Client: An arginine on one of the target's helices sits among several side chains of my nanobody. The target is BPSL0761 family protein from the Pseudomonas syringae group, or possibly one domain of it.

Target: MRPPAEWRASTMTTAYERTRSVIETGGFLARISRDKTLPDRVREQARQLLRHYPTAEAVRLAGRCEAIRQVEV

Starting nanobody: QVQLVESGGGLVQAGGSLRLSCAASRSVFSILLMGWYRQAPGKQRELVADILESGNANYADSVKGRFTIARDNAKNTAYLQMNSLKPEDTAVYYCNAIILRGELLDLWGQGTQVTVSS

A model of the two together, with the target as the first chain:
Amino acid sequence: MRPPAEWRASTMTTAYERTRSVIETGGFLARISRDKTLPDRVREQARQLLRHYPTAEAVRLAGRCEAIRQVEV
Amino acid sequence: QVQLVESGGGLVQAGGSLRLSCAASRSVFSILLMGWYRQAPGKQRELVADILESGNANYADSVKGRFTIARDNAKNTAYLQMNSLKPEDTAVYYCNAIILRGELLDLWGQGTQVTVSS
């Protein structure tokens, strides 16, 4: 017996999933910025994107606000 | 000013173990990435392992299966457990942290000698 296809896919991103994605992206960009196997221009672009990146605390706060709005809908 | 405080190096026989620690001197920040690099005499500094806030870790091929990196976010501390040490692991090990504190900071520790005798 195979699981139903619909349980394997979400058609909507939850506020929790989005919050984790943003935090993980910051960490990923940091890792890219240090990866000497990548060209200088790629590493510098990652550093440039990070200059104004939100802190994990700020992202988590925004995610709580998003969750409240999703409930109201 | 944020500083990295390193500990745990030393001399050990081949096959032995050591545990390195690296702590940020102040808590307040997003530490995006923590890790260790190492540099042996006459060689370039190389990544050993790094770890994201989520616990997602990356390892150099030469240490996979022998080294484990972990992170305690509440203490802003990373740990490198080094098992099955080999003479070729002999190097100065440098802690690195990429921190977001109103600006992006790339911090390095002063280095800890690890020596593995055969």

Consultant: That is the target's Arg31, with Arg34 about a helical turn away. Numbering runs sequentially along each chain, without an antibody scheme. All structures and binding effects here are computed, and none is measured.

Client: The first candidate changes arginine 101 to glycine in the binder's CDR3, where the arginine has no lasting target contact. Is it predicted to improve on the baseline, our best design so far?

Consultant: No, they come out roughly equal. Glycine makes no lasting contact either. Binder Asn96 loses its hydrogen bond to target Arg34, at no apparent cost.

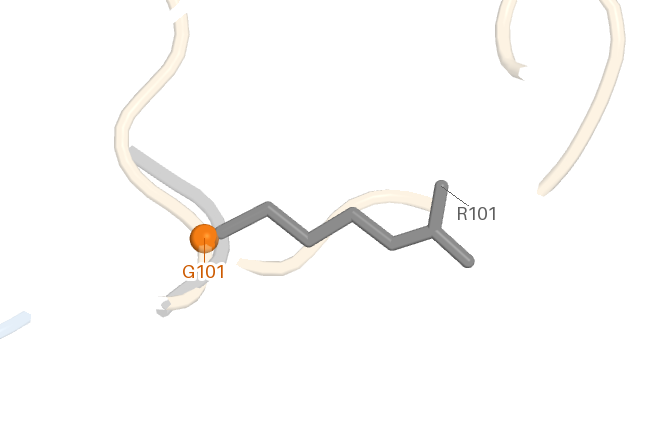
Arginine 101 to glycine, with no target residue near enough to draw; close-ups show old side chains in gray, new ones in orange and target residues in blue. Throughout, dashed lines are the polar contacts of just the one model drawn; the description keeps to bonds found in a majority of the models.

Client: In CDR2, Asn58 rests against target Arg31. Does asparagine 58 to alanine weaken the interaction?

Consultant: Yes, it is predicted to weaken greatly, and no reliable binding arrangement emerges. Alanine is probably too short to support the arginine.

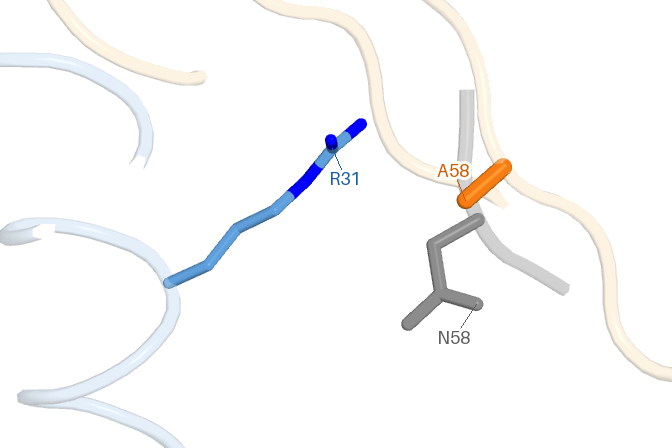
Asparagine 58 to alanine, beside target Arg31.

Client: Take aspartate 50 to glutamine in CDR2 with leucine 100 to alanine in CDR3. The aspartate forms a salt bridge with target Arg31, and the leucine lies against target Tyr53. Is it correct that this candidate outperforms the baseline?

Consultant: No, it is predicted to underperform badly, with its placement uncertain. Losing either the charge pair or the hydrophobic contact could be responsible.

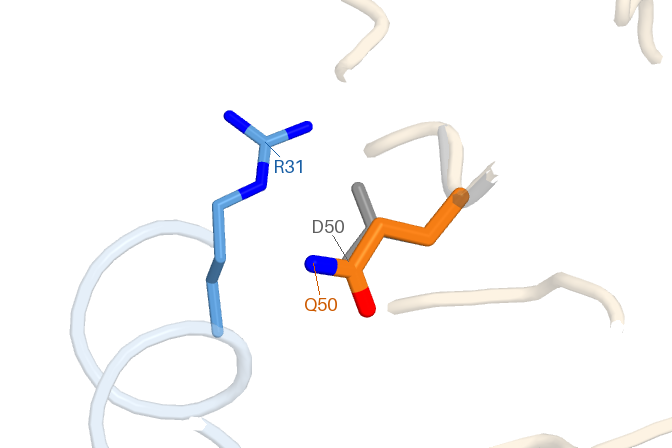
Aspartate 50 to glutamine near target Arg31, with the candidate overlaid on the baseline's pose.

Client: CDR2's Asn56 hydrogen-bonds to target Arg31, with backbone involved as well as side chain. Should asparagine 56 to valine be avoided?

Consultant: Yes, predicted binding drops, and the complex cannot be modelled with confidence. Valine's side chain cannot hydrogen-bond, which likely leaves the arginine less well held.

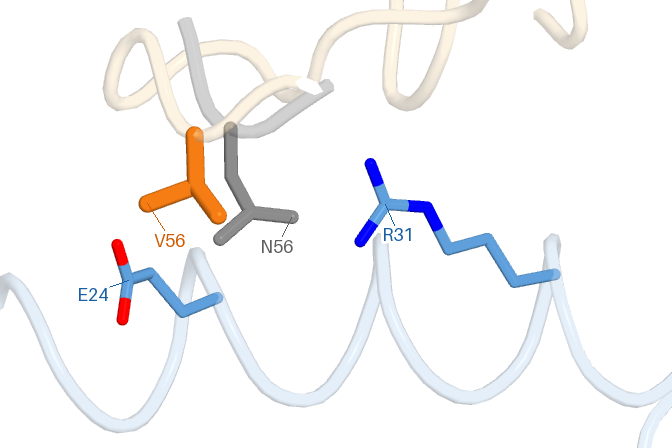
Asparagine 56 to valine, with target Glu24 and Arg31.

Client: CDR3's Asn96 hydrogen-bonds to target Arg34. How does asparagine 96 to leucine change affinity?

Consultant: It is expected to fall sharply, with no dependable pose. The first candidate loses that bond harmlessly, so the trouble may be placing a greasy side chain against a charged group.

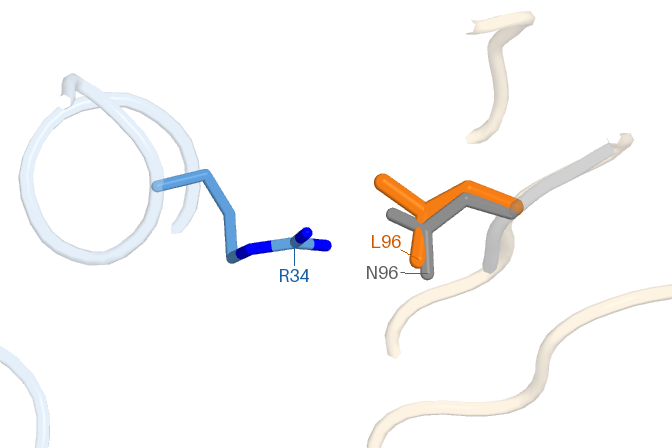
Asparagine 96 to leucine near target Arg34, superimposed on the baseline's pose.

Client: In CDR1, Ser30 sits against target Thr55. Would serine 30 to arginine be an improvement?

Consultant: No, the prediction is a large step backward, without a convincing docking position. A long, positive side chain may crowd this spot or be repelled by the target's arginines.

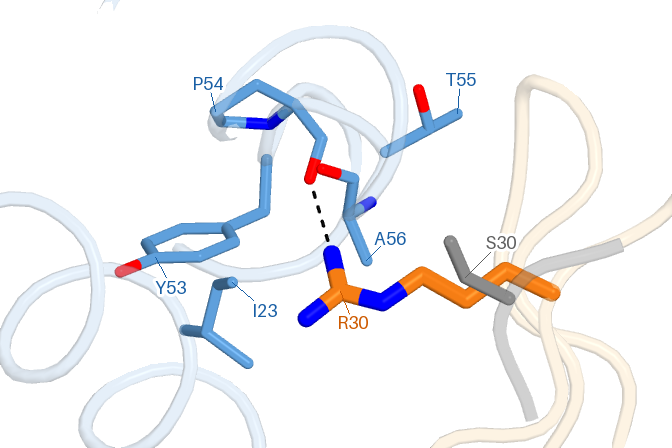
Serine 30 to arginine, with target Ile23, Tyr53, Pro54, Thr55 and Ala56.

Client: CDR1's Leu32 contacts target Ala30 and Leu50. Does leucine 32 to proline weaken the interaction?

Consultant: No, the modelled interaction tightens, and this becomes the baseline. Proline only grazes target Ile23 and Gly27, but other contacts rearrange. Framework Tyr37 gains a hydrogen bond to target Arg34, binder Ser54 gains a backbone hydrogen bond with target Glu24, and binder Leu100 reaches target Gly26. Binder Ser30, Ile98 and Leu104 lose contact with target Thr55, Arg34 and Leu50, respectively. Removing leucine's branched bulk may let the nanobody seat differently.

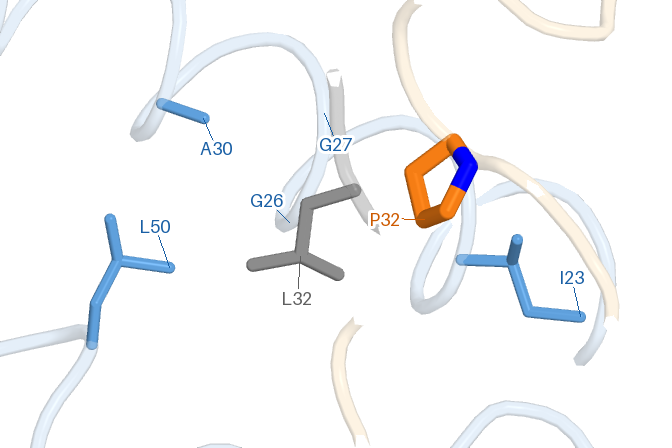
Leucine 32 to proline, among target Ile23, Gly26, Gly27, Ala30 and Leu50.

Client: Now combine proline 32 to leucine, undoing that mutation, with leucine 52 to alanine. CDR2's Leu52 covers target Gly27 and Arg31. Does this outperform the baseline?

Consultant: No, it is computed to underperform, so Pro32 and Leu52 stay. The pose shifts: binder Leu32 returns to target Leu50, and Ala52 only skims target Gly27 and Arg31. Binder Ser30, Ile98 and Leu104 recover their old contacts, but binder Glu53 loses its salt bridge to target Arg60, Ser54 its backbone bond with target Glu24, and Asp50 its close fit against target Arg31. The reversal, the smaller side chain at 52, or both could explain the decline.

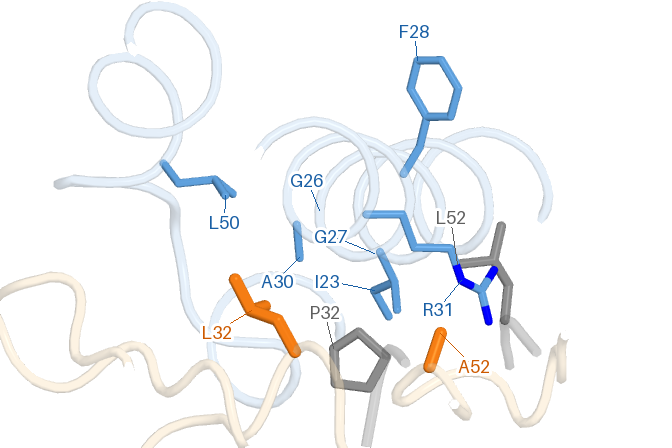
Leucine 52 to alanine and proline 32 to leucine, with target Ile23, Gly26, Gly27, Phe28, Ala30, Arg31 and Leu50.

Client: Next is glutamate 53 to valine with arginine 101 to glycine. CDR2's Glu53 has that salt bridge and a backbone hydrogen bond with target Glu24, while binder Arg101 now brushes target Thr55. Should this pair be avoided?

Consultant: No, it boosts predicted binding, and both mutations join the baseline. Binder Val53 nestles against target Ile23, while binder Gly101 and Gly102 hydrogen-bond to target Tyr53, backbone to backbone. Binder Phe29 meets target Glu57 and binder Leu52 reaches target Phe28, though Ser54 fits less closely against target Glu24. Valine plausibly suits the hydrophobic isoleucine, and glycine may let CDR3 approach closer. Glycine alone is neutral on the starting design, but neither mutation is isolated on this baseline, so the credit cannot be divided.

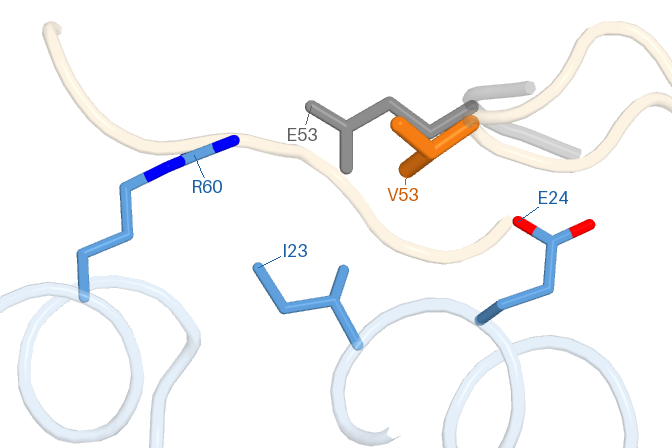
Glutamate 53 to valine, with target Ile23, Glu24 and Arg60.

Client: CDR3's Leu105 makes no persistent target contact. How does leucine 105 to isoleucine change affinity?

Consultant: The prediction leaves it essentially unchanged, so leucine stays. Isoleucine makes no persistent contact either, which probably explains the indifference.

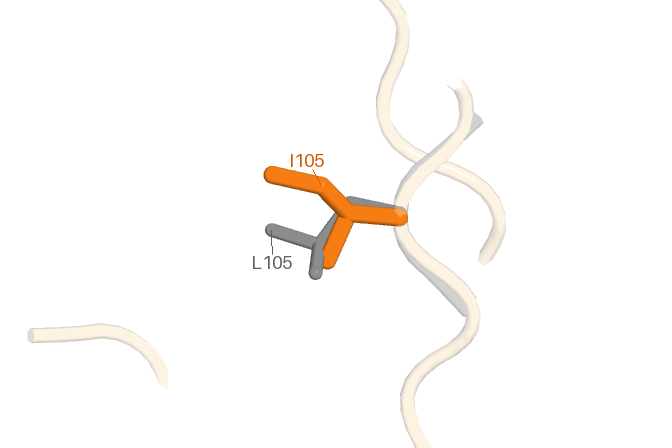
Leucine 105 to isoleucine, with no target residue close enough to show.

Client: Binder Pro32 lightly touches target Ile23, Gly26 and Gly27. Is proline 32 to methionine an improvement?

Consultant: No, it is predicted to be roughly equal, and proline remains. Methionine settles on target Gly26. Binder Val53 gains a backbone hydrogen bond with target Glu24 and Ser54 moves against that glutamate, while binder Phe29 leaves target Glu57. Proline's rigidity thus seems unnecessary here; a flexible, unbranched chain also fits.

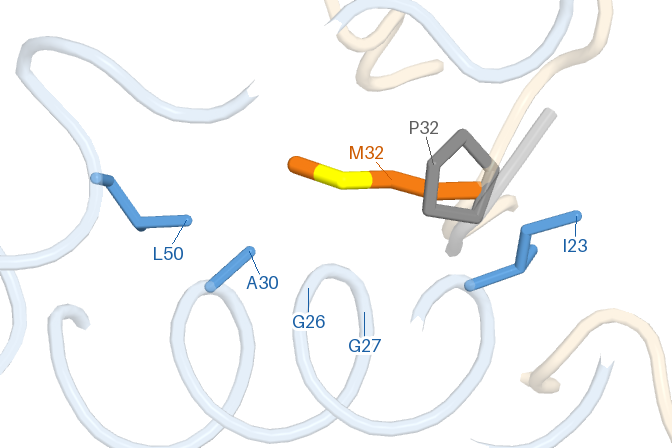
Proline 32 to methionine, among target Ile23, Gly26, Gly27, Ala30 and Leu50.

Client: CDR3's Asp106 forms a salt bridge with target Arg34. Does aspartate 106 to leucine weaken the interaction?

Consultant: Yes, severely in the prediction, which finds no trustworthy pose. Leucine is similar in shape but uncharged, so the arginine probably misses its negative partner.

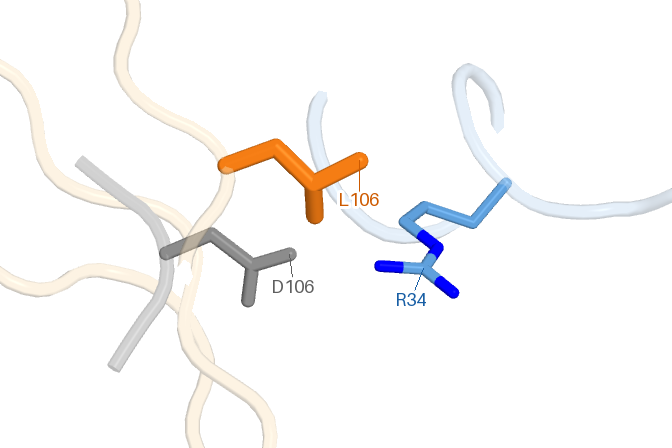
Aspartate 106 to leucine, beside target Arg34.

Client: At that same salt bridge, does aspartate 106 to lysine outperform the baseline?

Consultant: No, it is expected to fall far short, again without a settled placement. Lysine would bring positive charge toward target Arg34. Both replacements point to a need for the acid, and Asp106 stays.

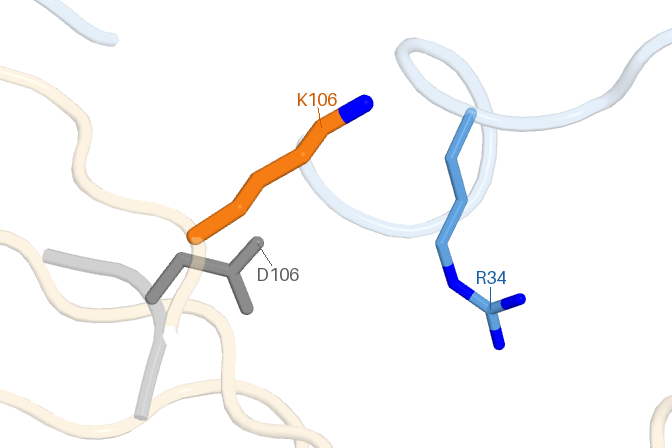
Aspartate 106 to lysine, beside target Arg34.

Client: Binder Ser30 now hydrogen-bonds to target Arg60. Should serine 30 to asparagine be avoided?

Consultant: Not necessarily; it is predicted to be neutral, though serine is kept. Asparagine makes only glancing contact with target Ala56 and Arg60, so the hydrogen bond looks dispensable. Given the earlier arginine result, modest size and no charge may matter more.

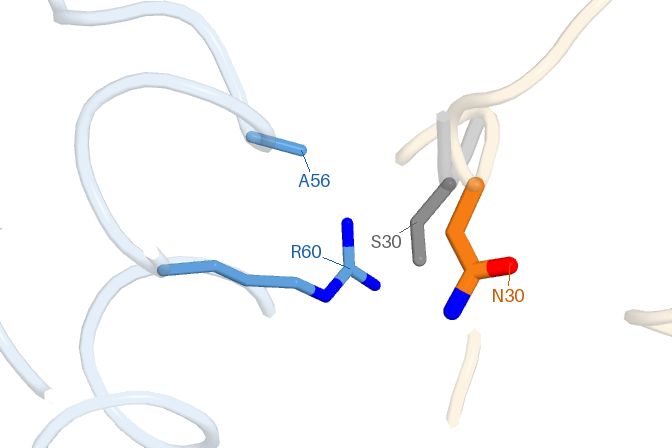
Serine 30 to asparagine, with target Ala56 and Arg60.

Client: CDR1's Phe29 leans on target Glu57. How does phenylalanine 29 to threonine change affinity?

Consultant: Computed affinity stays about the same, and the baseline stands. Threonine just brushes target Glu57 and Arg60, suggesting that the aromatic ring adds little against this charged patch.

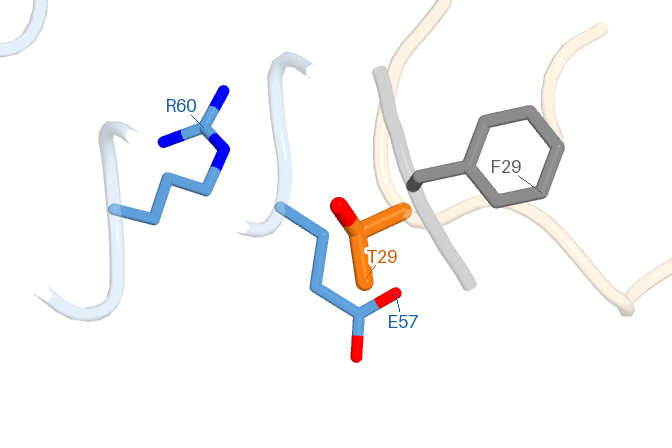
Phenylalanine 29 to threonine, with target Glu57 and Arg60.

Client: CDR3's Ile98 rests on target Ala30. Would isoleucine 98 to lysine improve on the baseline?

Consultant: No, it is a large predicted step backward. Lysine still reaches target Ala30, and binder Phe29 gains contact with target Arg60, but the new positive charge lies close to target Arg34. Repulsion is the likely cause.

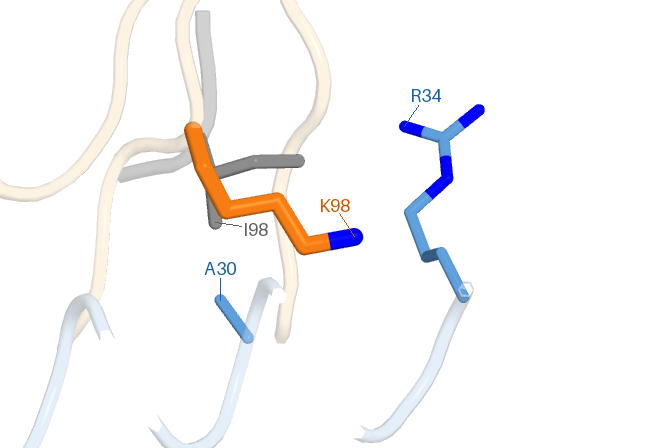
Isoleucine 98 to lysine, with target Ala30 and Arg34.

Client: Which design comes out best, and what does this target want?

Consultant: The best carries leucine 32 to proline, glutamate 53 to valine and arginine 101 to glycine. It is predicted to bind far better than the start, with moderate confidence in the modelled interface.

Final nanobody: QVQLVESGGGLVQAGGSLRLSCAASRSVFSIPLMGWYRQAPGKQRELVADILVSGNANYADSVKGRFTIARDNAKNTAYLQMNSLKPEDTAVYYCNAIILGGELLDLWGQGTQVTVSS

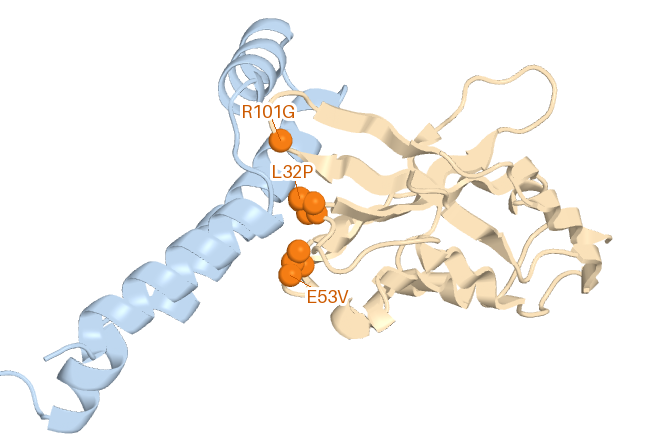
The whole final complex, with the target in pale blue, the binder in pale orange and side chains that differ from the start as orange spheres.

Consultant: The predictions favor acidic and polar partners around the target's central arginines. Target Arg31 is held by binder Asp50, Asn56 and Asn58, and target Arg34 by binder Asp106, Asn96 and Tyr37. Single mutations support keeping those asparagines and Asp106; the case for Asp50 and Tyr37 rests mainly on their contacts.

Alongside, the models favor hydrophobic cover for the target's helical face, from binder Leu33, Leu52, Val53, Ile98 and Leu100, with proline or methionine at 32. Binder Gly101 and Gly102 add backbone bonds to target Tyr53. Binder positions 29 and 105 tolerate the substitutions tried, and 30 accepts serine or asparagine.

They disfavor positive charge at binder positions 30, 98 and 106, hydrophobic replacements at 56, 96 and 106, and shortening Asn58 to alanine.